User: The target is hydroxyisourate hydrolase from Pseudomonadota.

Target sequence: MPGISVHVVDVSRGLPARGMRVEVTRIEPDGTRRRVGGGEIGDGGLLDDGALGRGDGVIAGLYEVELAVGDWFRAQGVDVGQPAFQESIVYRFGHAVPAEHVHLPIKLSPWGVSVWRGH

Starting minibinder: NKRKKQQLNLIIFEIKELIRLIIRFRKLKKNGGSKKSKRKIKYLKAEIKYLAKDIVMDISWYLSSQ

The two are predicted to dock like this:
């Protein structure tokens, strides 16, 4: 199944990152950026974008996922400052085979982030 | 310790969500036959698959972090 899915959890409090804003863009060979999806993280920690999840607009290329981490922690009542150490997180990845699904599990705290490709 | 307890709480939240998705999957399969239902079932299968893999990874991390 094609598509891109994102799962974001706050490991500092043991909670899914519900409500965090996420943007997914494609970087064209000429450097042009095209938004291909995004939205908010849902109740279980999955990005709420069904179209992206099933592969609408997904072609081979370079992509970035951007997470609005600082705003999210402040909305949670966590004092992360302004700007936060991790105000936003940008993770660039390649997607060479459009028919394959890319799943990104993301674990974060106010001070760190881990991203892997989930198979 | 506090870190280990937080890891377990996260795993529990993920398992609860997985259960909700499996229940929804069963309901869609019982009532499904339309083109829309088949598409929803396919996407829900993928969500269940990836969340299950995330849970396994989180359990592995929990067991290896001590």
């Amino acid at each position: 199944m094609p598509g891109i899915s994102v799962h974001v959890v706050d490991v500092s409090r043991g909670l899914p990152a519900r409500g965090m804003r996420v943007e997914v863009t494609r970087i064209e060979p000429d450097g042009t950026r095209r938004r291909v999806g995004g939205g908010e993280i849902g109740d279980g920690g999955l990005l709420d974008d069904g179209a992206l999840g099933r592969g609408d607009g997904v072609i081979a290329g370079l992509y970035e996922v951007e997470l609005a981490v600082g705003d999210w922690f402040r909305a949670q009542g966590v004092d992360v400052g302004q700007p936060a150490f991790q105000e936003s997180i940008v993770y660039r990845f390649g997607h060479a085979v459009p028919a394959e699904h890319v799943h990104l599990p993301i674990k974060l705290s106010p001070w760190g982030v881990s991203v892997w490709r989930g198979h | 310790n506090k870190r280990k307890k937080q890891q377990l709480n996260l795993i529990i939240f993920e398992i609860k969500e997985l259960i909700r998705l499996i229940i929804r999957f069963r309901k869609l399969k019982k009532n499904g036959g339309s083109k829309k239902s088949k598409r929803k079932i396919k996407y829900l299968k993928a969500e269940i698959k990836y969340l299950a893999k995330d849970i396994v990874m989180d359990i592995s991390w929990y067991l290896s972090s001590q």

All structures and binding outcomes here are computed predictions, not measurements.

Consider Q6->E, K53->R, D54->E and D58->I in the binder. Do they raise, lower or preserve binding?

Expert: They lower predicted binding. Originally, Q6 and K53 hydrogen-bond to the target backbone at S12 and H119, D54 hydrogen-bonds to target H7 and H103, and D58 forms a salt bridge with target K107. Isoleucine cannot keep that bridge, but the mutant has no reliable pose, and no single substitution can be blamed.

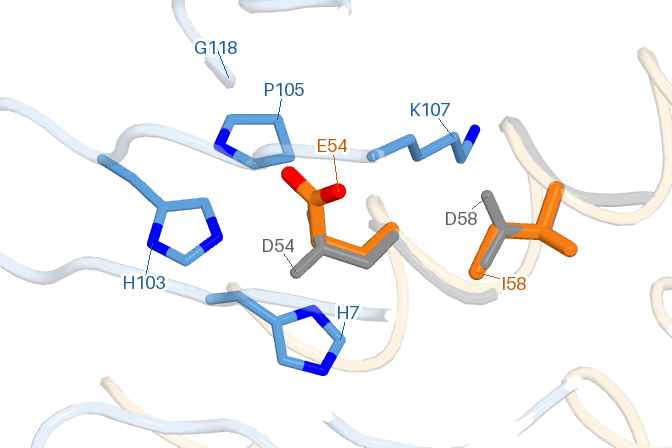
D54->E and D58->I overlaid on the earlier pose near target H7, H103 and K107, with old side chains gray, new ones orange and target residues blue. Each close-up shows one of several predicted models, with close polar atoms joined by dashes; the text counts only contacts that most of the models share.

User: Should the mutant with F13->N and R39->D bind worse than the running best?

Expert: Yes, it is predicted to bind worse. F13 rests against target L15 and P16, while R39 grazes target R54. The new placement is uncertain, but small, polar asparagine probably covers that nonpolar patch poorly.

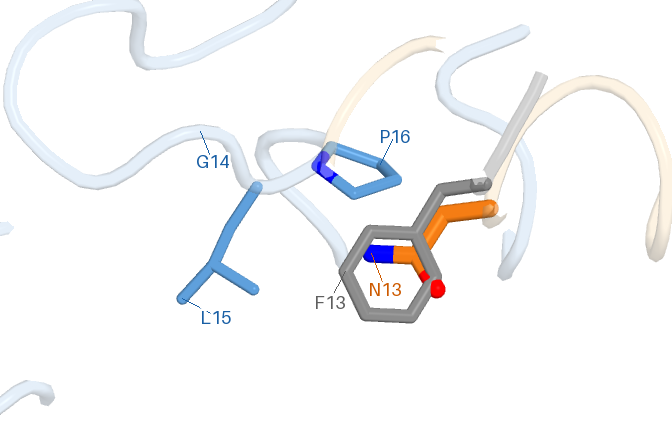
F13->N beside target L15 and P16.

User: Does E17->K make the binder stickier?

Expert: No, less sticky in the prediction. E17 lies against target G44. That contact alone does not explain the cost of reversing the charge, and the mutant cannot be placed confidently.

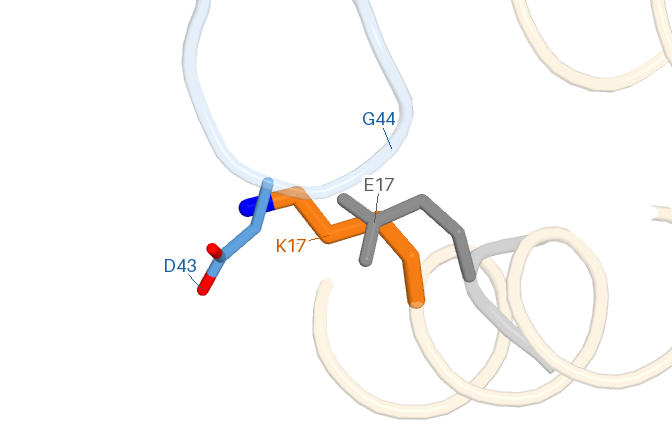
E17->K beside target D43 and G44.

User: Consider L10->E, E17->K, K42->Y and D54->Y. What happens to binding?

Expert: It is predicted to fall. L10 nestles against target V9, G14 and L15, where a charge seems unsuitable, and K42 only brushes target M1. The mutant also repeats the unfavorable K17 and removes D54's carboxylate. No dependable pose separates these effects.

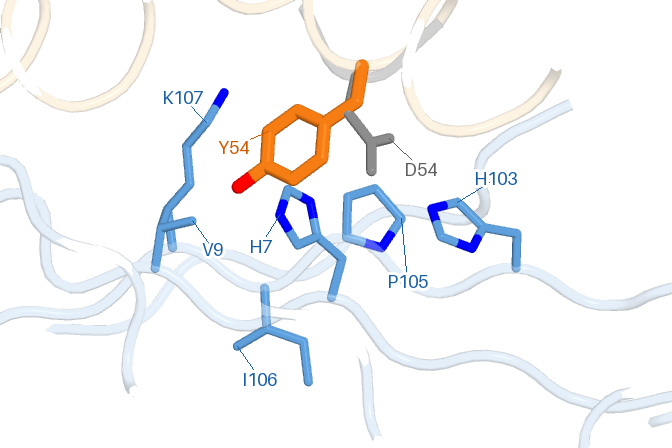
D54->Y overlaid on the earlier pose near target H7, H103 and P105.

User: Should Y50->L weaken binding?

Expert: Yes, computed binding is weaker. Y50 sits against target H101 and H103. Leucine may fit those rings less well, though its placement is unresolved.

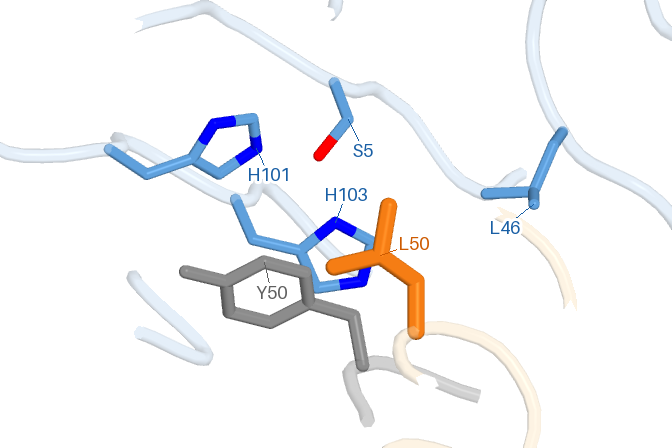
Y50->L beside target H101 and H103.

User: Is the binder stickier with D54->W?

Expert: No, it is modelled as less sticky. No convincing pose emerges, but bulky tryptophan probably cannot reproduce aspartate's hydrogen bonds to target H7 and H103. The starting design remains the running best.

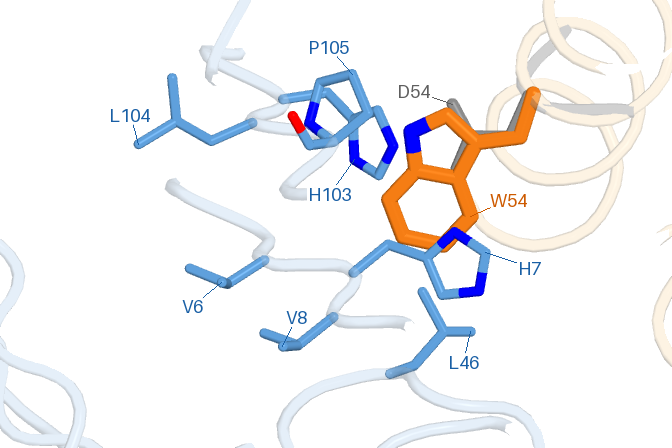
D54->W overlaid on the earlier pose near target H7 and H103.

User: Consider W61->E. Does it raise, lower or preserve binding?

Expert: It raises predicted binding greatly. W61 has no stable target contact, whereas E61 forms a salt bridge with target K107, a likely source of the gain. Elsewhere, binder N9 and Y43 gain hydrogen bonds to the target backbone, while some packing on target M1 and R54 disappears. E61 is carried forward.

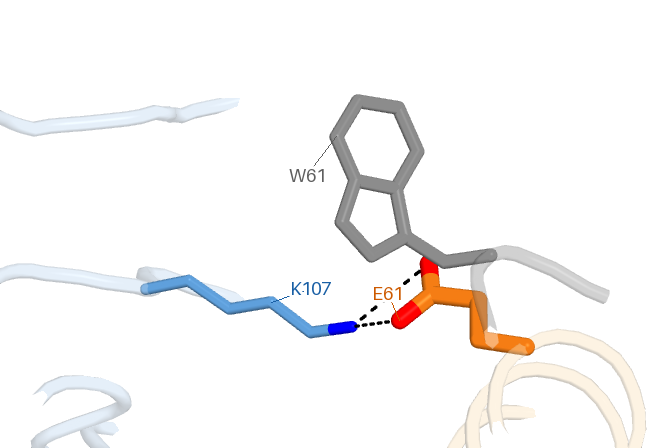
W61->E beside target K107.

User: Should K49->R, L51->W, D54->F and E61->Y together bind worse than the running best?

Expert: Yes, far worse by prediction. K49 and L51 make little or no contact, but D54 bonds to target H7 and H103, and E61 pairs with target K107. Losing both carboxylates plausibly hurts, although the mutant has no trustworthy pose.

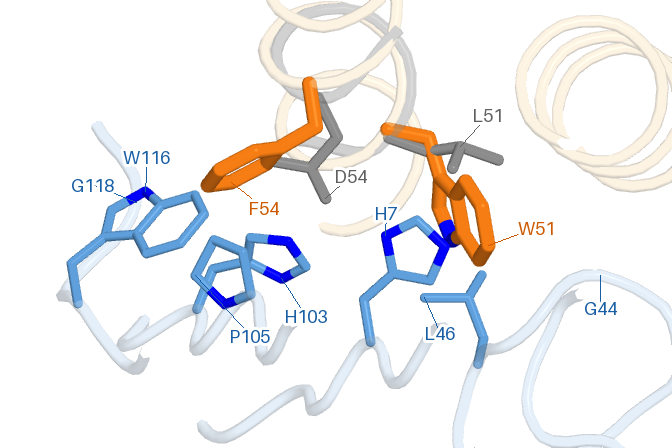
D54->F and L51->W overlaid on the earlier pose near target H7, L46 and H103.

User: Do A46->I and E47->L make the binder stickier?

Expert: Yes, predicted stickier. Binder A46 touches target H101, and the larger isoleucine also reaches target M1. Binder position 47 only skims the target before and after. Added nonpolar contact may outweigh packing lost by binder L10 and Y43. Both substitutions are kept.

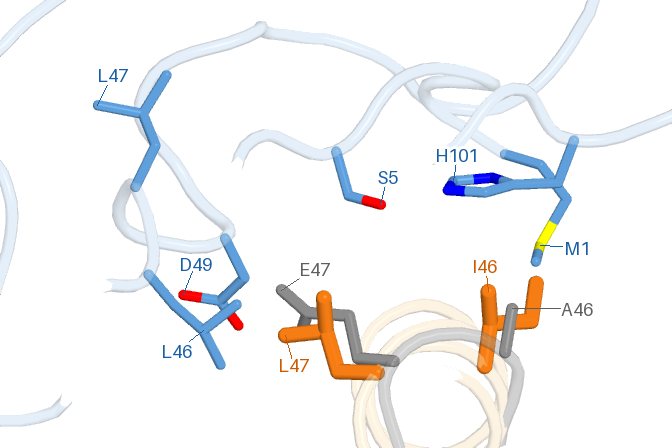
A46->I and E47->L near target M1, D49 and H101.

User: Consider L51->M and M57->H. How does binding respond?

Expert: Predicted binding is about the same. M51 settles against target H7 and L46, which leucine only grazes, and H57 keeps methionine's contact with target W116. The extra packing brings no clear benefit, so the running best stands.

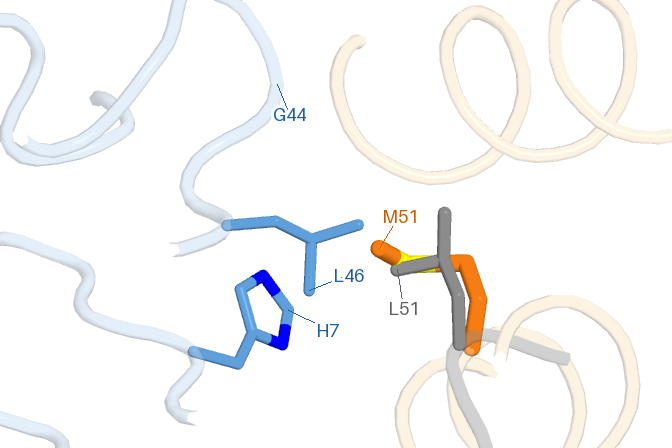
L51->M beside target H7 and L46.

User: Should the mutant with F13->H, L51->M, M57->H and S64->A bind worse?

Expert: No, it is expected to bind better. H13 retains phenylalanine's contacts with target L15 and P16, M51 and H57 pack as in the previous mutant, and position 64 has no steady contact either way. That comparison points toward H13 or the helix-favoring A64, though contacts do not explain the gain. All four are carried forward.

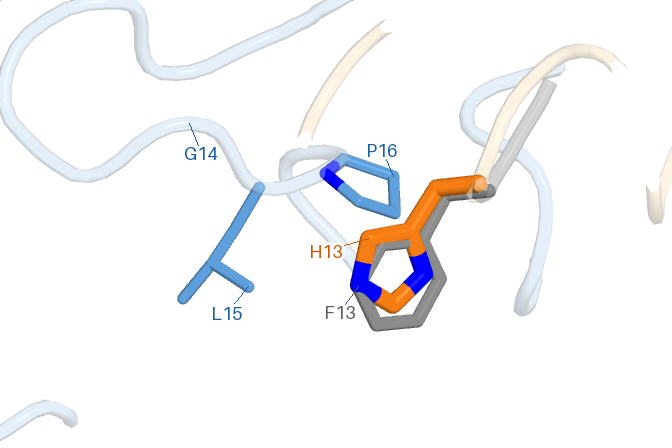
F13->H beside target L15 and P16.

User: Do Y50->N and D58->S make it stickier?

Expert: No, about equally sticky in the model. Y50 touches target H101, H103, G118 and H119, while asparagine keeps only H103. S58 replaces the salt bridge to target K107 with a hydrogen bond. Binder K53 loses target H119, but binder L21 gains target L46, perhaps compensating. Neither substitution is adopted here.

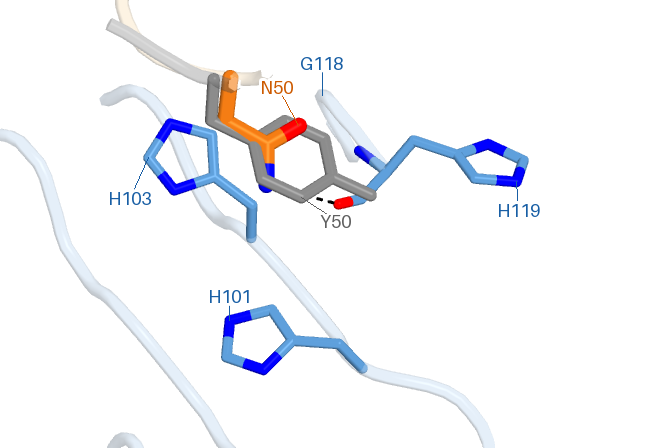
Y50->N near target H101, H103 and H119.

User: Consider N9->R with D58->S. Does binding rise, fall or hold?

Expert: Predicted binding rises. N9 hydrogen-bonds to the backbone of target G14. R9 instead bonds to the backbone of target R13 and lays its long side chain against G14 and L15. S58 again hydrogen-bonds to target K107, and binder L21 meets target L46. Arginine's reach may help, though its effect is not isolated. Both join the running best.

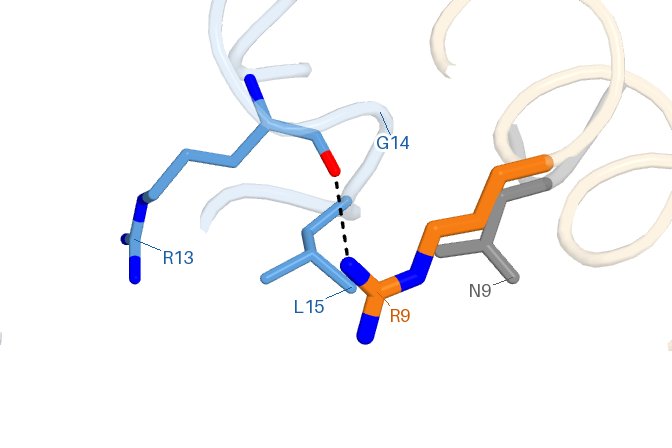
N9->R beside target R13, G14 and L15.

User: Should R9->N with H13->M bind worse than that design?

Expert: Yes, the prediction is worse. N9 returns to bonding with the backbone of target G14, and M13 touches only target P16. Both positions lose target L15, which may explain the decline.

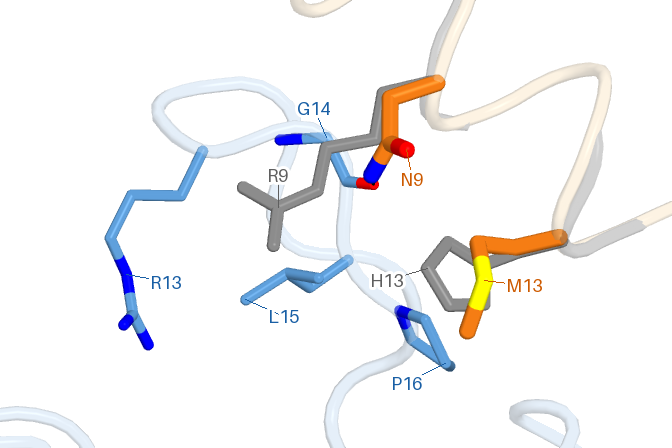
R9->N and H13->M near target G14, L15 and P16.

User: Do E17->S, Y50->L, M51->L and S58->E make it stickier?

Expert: No, it is computed to be less sticky. S17 gains hydrogen bonds to target D43 and G44 but gives up target L46. L50 loses target H101 and G118, L51 loosens from target H7 and L46, and E58 lacks serine's bond to target K107. Together, the losses seem to outweigh the gains.

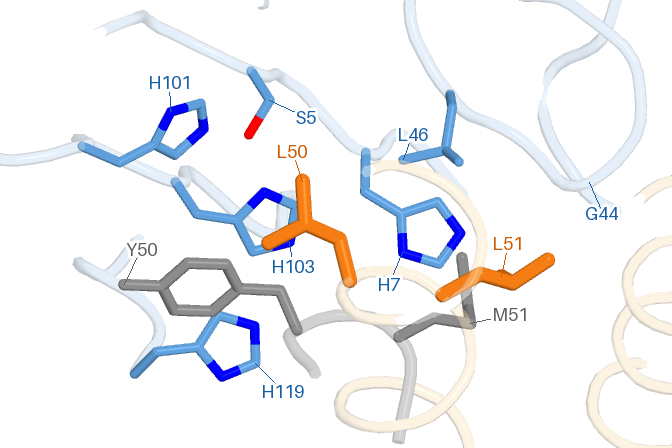
Y50->L and M51->L near target H7, L46 and H103.

User: Consider E14->N and D54->H. Which way does binding go?

Expert: Sharply down, in the prediction. E14 leans on target H7, which N14 scarcely reaches. H54 still packs against target H7 and P105 and bonds to H103, but loses the hydrogen bond to H7. A weaker hold on that histidine is a plausible cause.

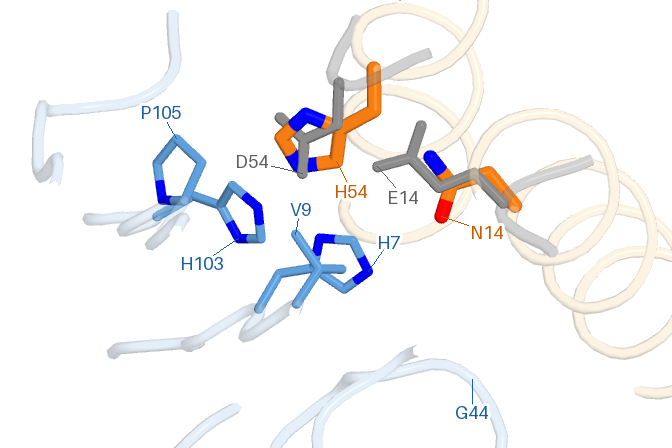
D54->H and E14->N near target H7, H103 and P105.

User: Should Q6->F, E17->D, K42->N and Y50->R together bind worse than the running best?

Expert: Yes, predicted binding is far worse. F6 adds contact with target S12, but the shorter D17 loses target L46, and N42 hardly reaches target M1. R50 gains a backbone hydrogen bond at target H119 while losing H101 and G118. The damage may be spread across these sites.

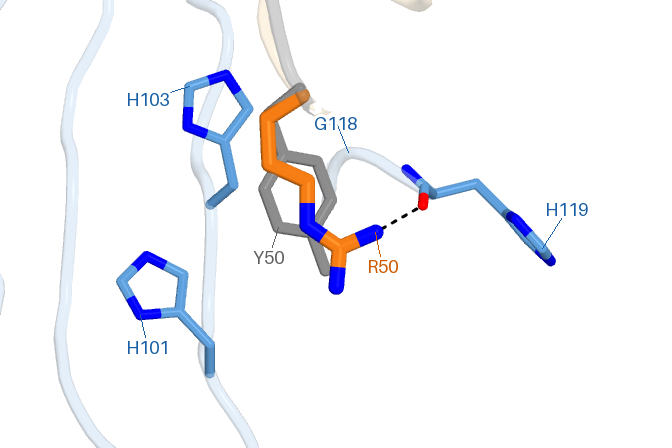
Y50->R near target H101, H103 and H119.

User: Does R20->Y make the binder stickier?

Expert: No, about equally sticky by prediction. R20 merely brushes target D43 and G44, and tyrosine finds no lasting contact, suggesting a peripheral position. R20 stays.

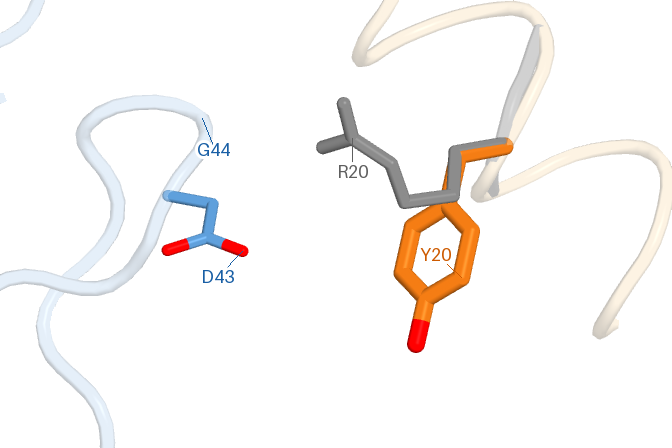
R20->Y near target D43 and G44.

User: Consider Q6->M. Does it raise, lower or preserve binding?

Expert: It roughly preserves modelled binding. Methionine keeps glutamine's contact with target R13 and adds S12 without evident benefit, so Q6 stays.

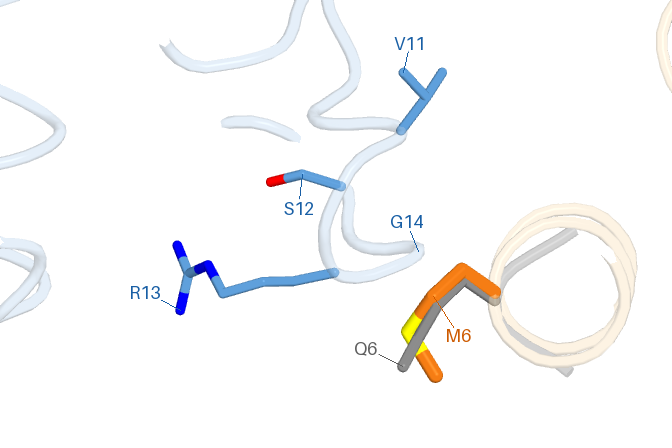
Q6->M beside target S12 and R13.

User: Which design is best overall, and what does this target want from a binder?

Expert: The best carries N9->R, F13->H, A46->I, E47->L, L51->M, M57->H, D58->S, W61->E and S64->A. It has a confidently modelled interface and is predicted to bind far better than the start.

Final sequence: NKRKKQQLRLIIHEIKELIRLIIRFRKLKKNGGSKKSKRKIKYLKILIKYMAKDIVHSISEYLASQ

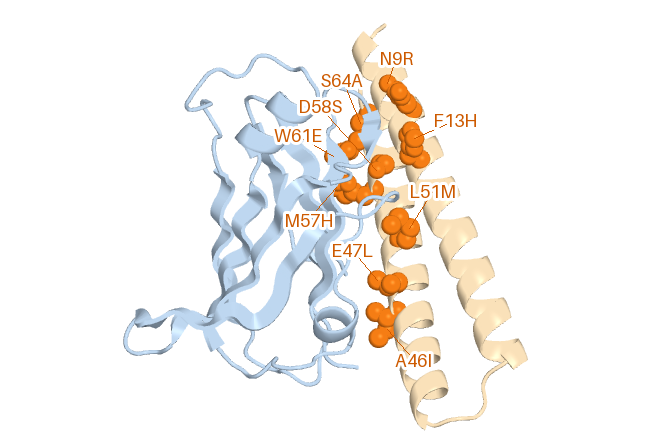
The final complex, with the target pale blue, the binder pale orange and side chains that differ from the start as orange spheres.

On the binder's second helix, the predictions favor two carboxylates: E61 pairing with target K107, the clearest single gain, and compact D54 bonding to target H7 and H103. Serine suffices at position 58 when E61 is present. Nonpolar I46 covers target M1 and H101, and M51 meets target H7 and L46, though neither is tested alone. Tyrosine is favored over leucine at position 50, beside target H101 and H103, while asparagine is tolerated alongside S58.

On the first helix, the predictions favor long R9, nonpolar L10 and the ring of H13 along target R13 to P16, with glutamates at 14 and 17 reaching target H7 and G44. Most of that evidence comes from combined substitutions.

They argue against lysine at 17, replacing D54, especially with a bulky ring, and giving up several packing contacts at once. Swapping in methionine at 6 or tyrosine at 20 brings no predicted benefit.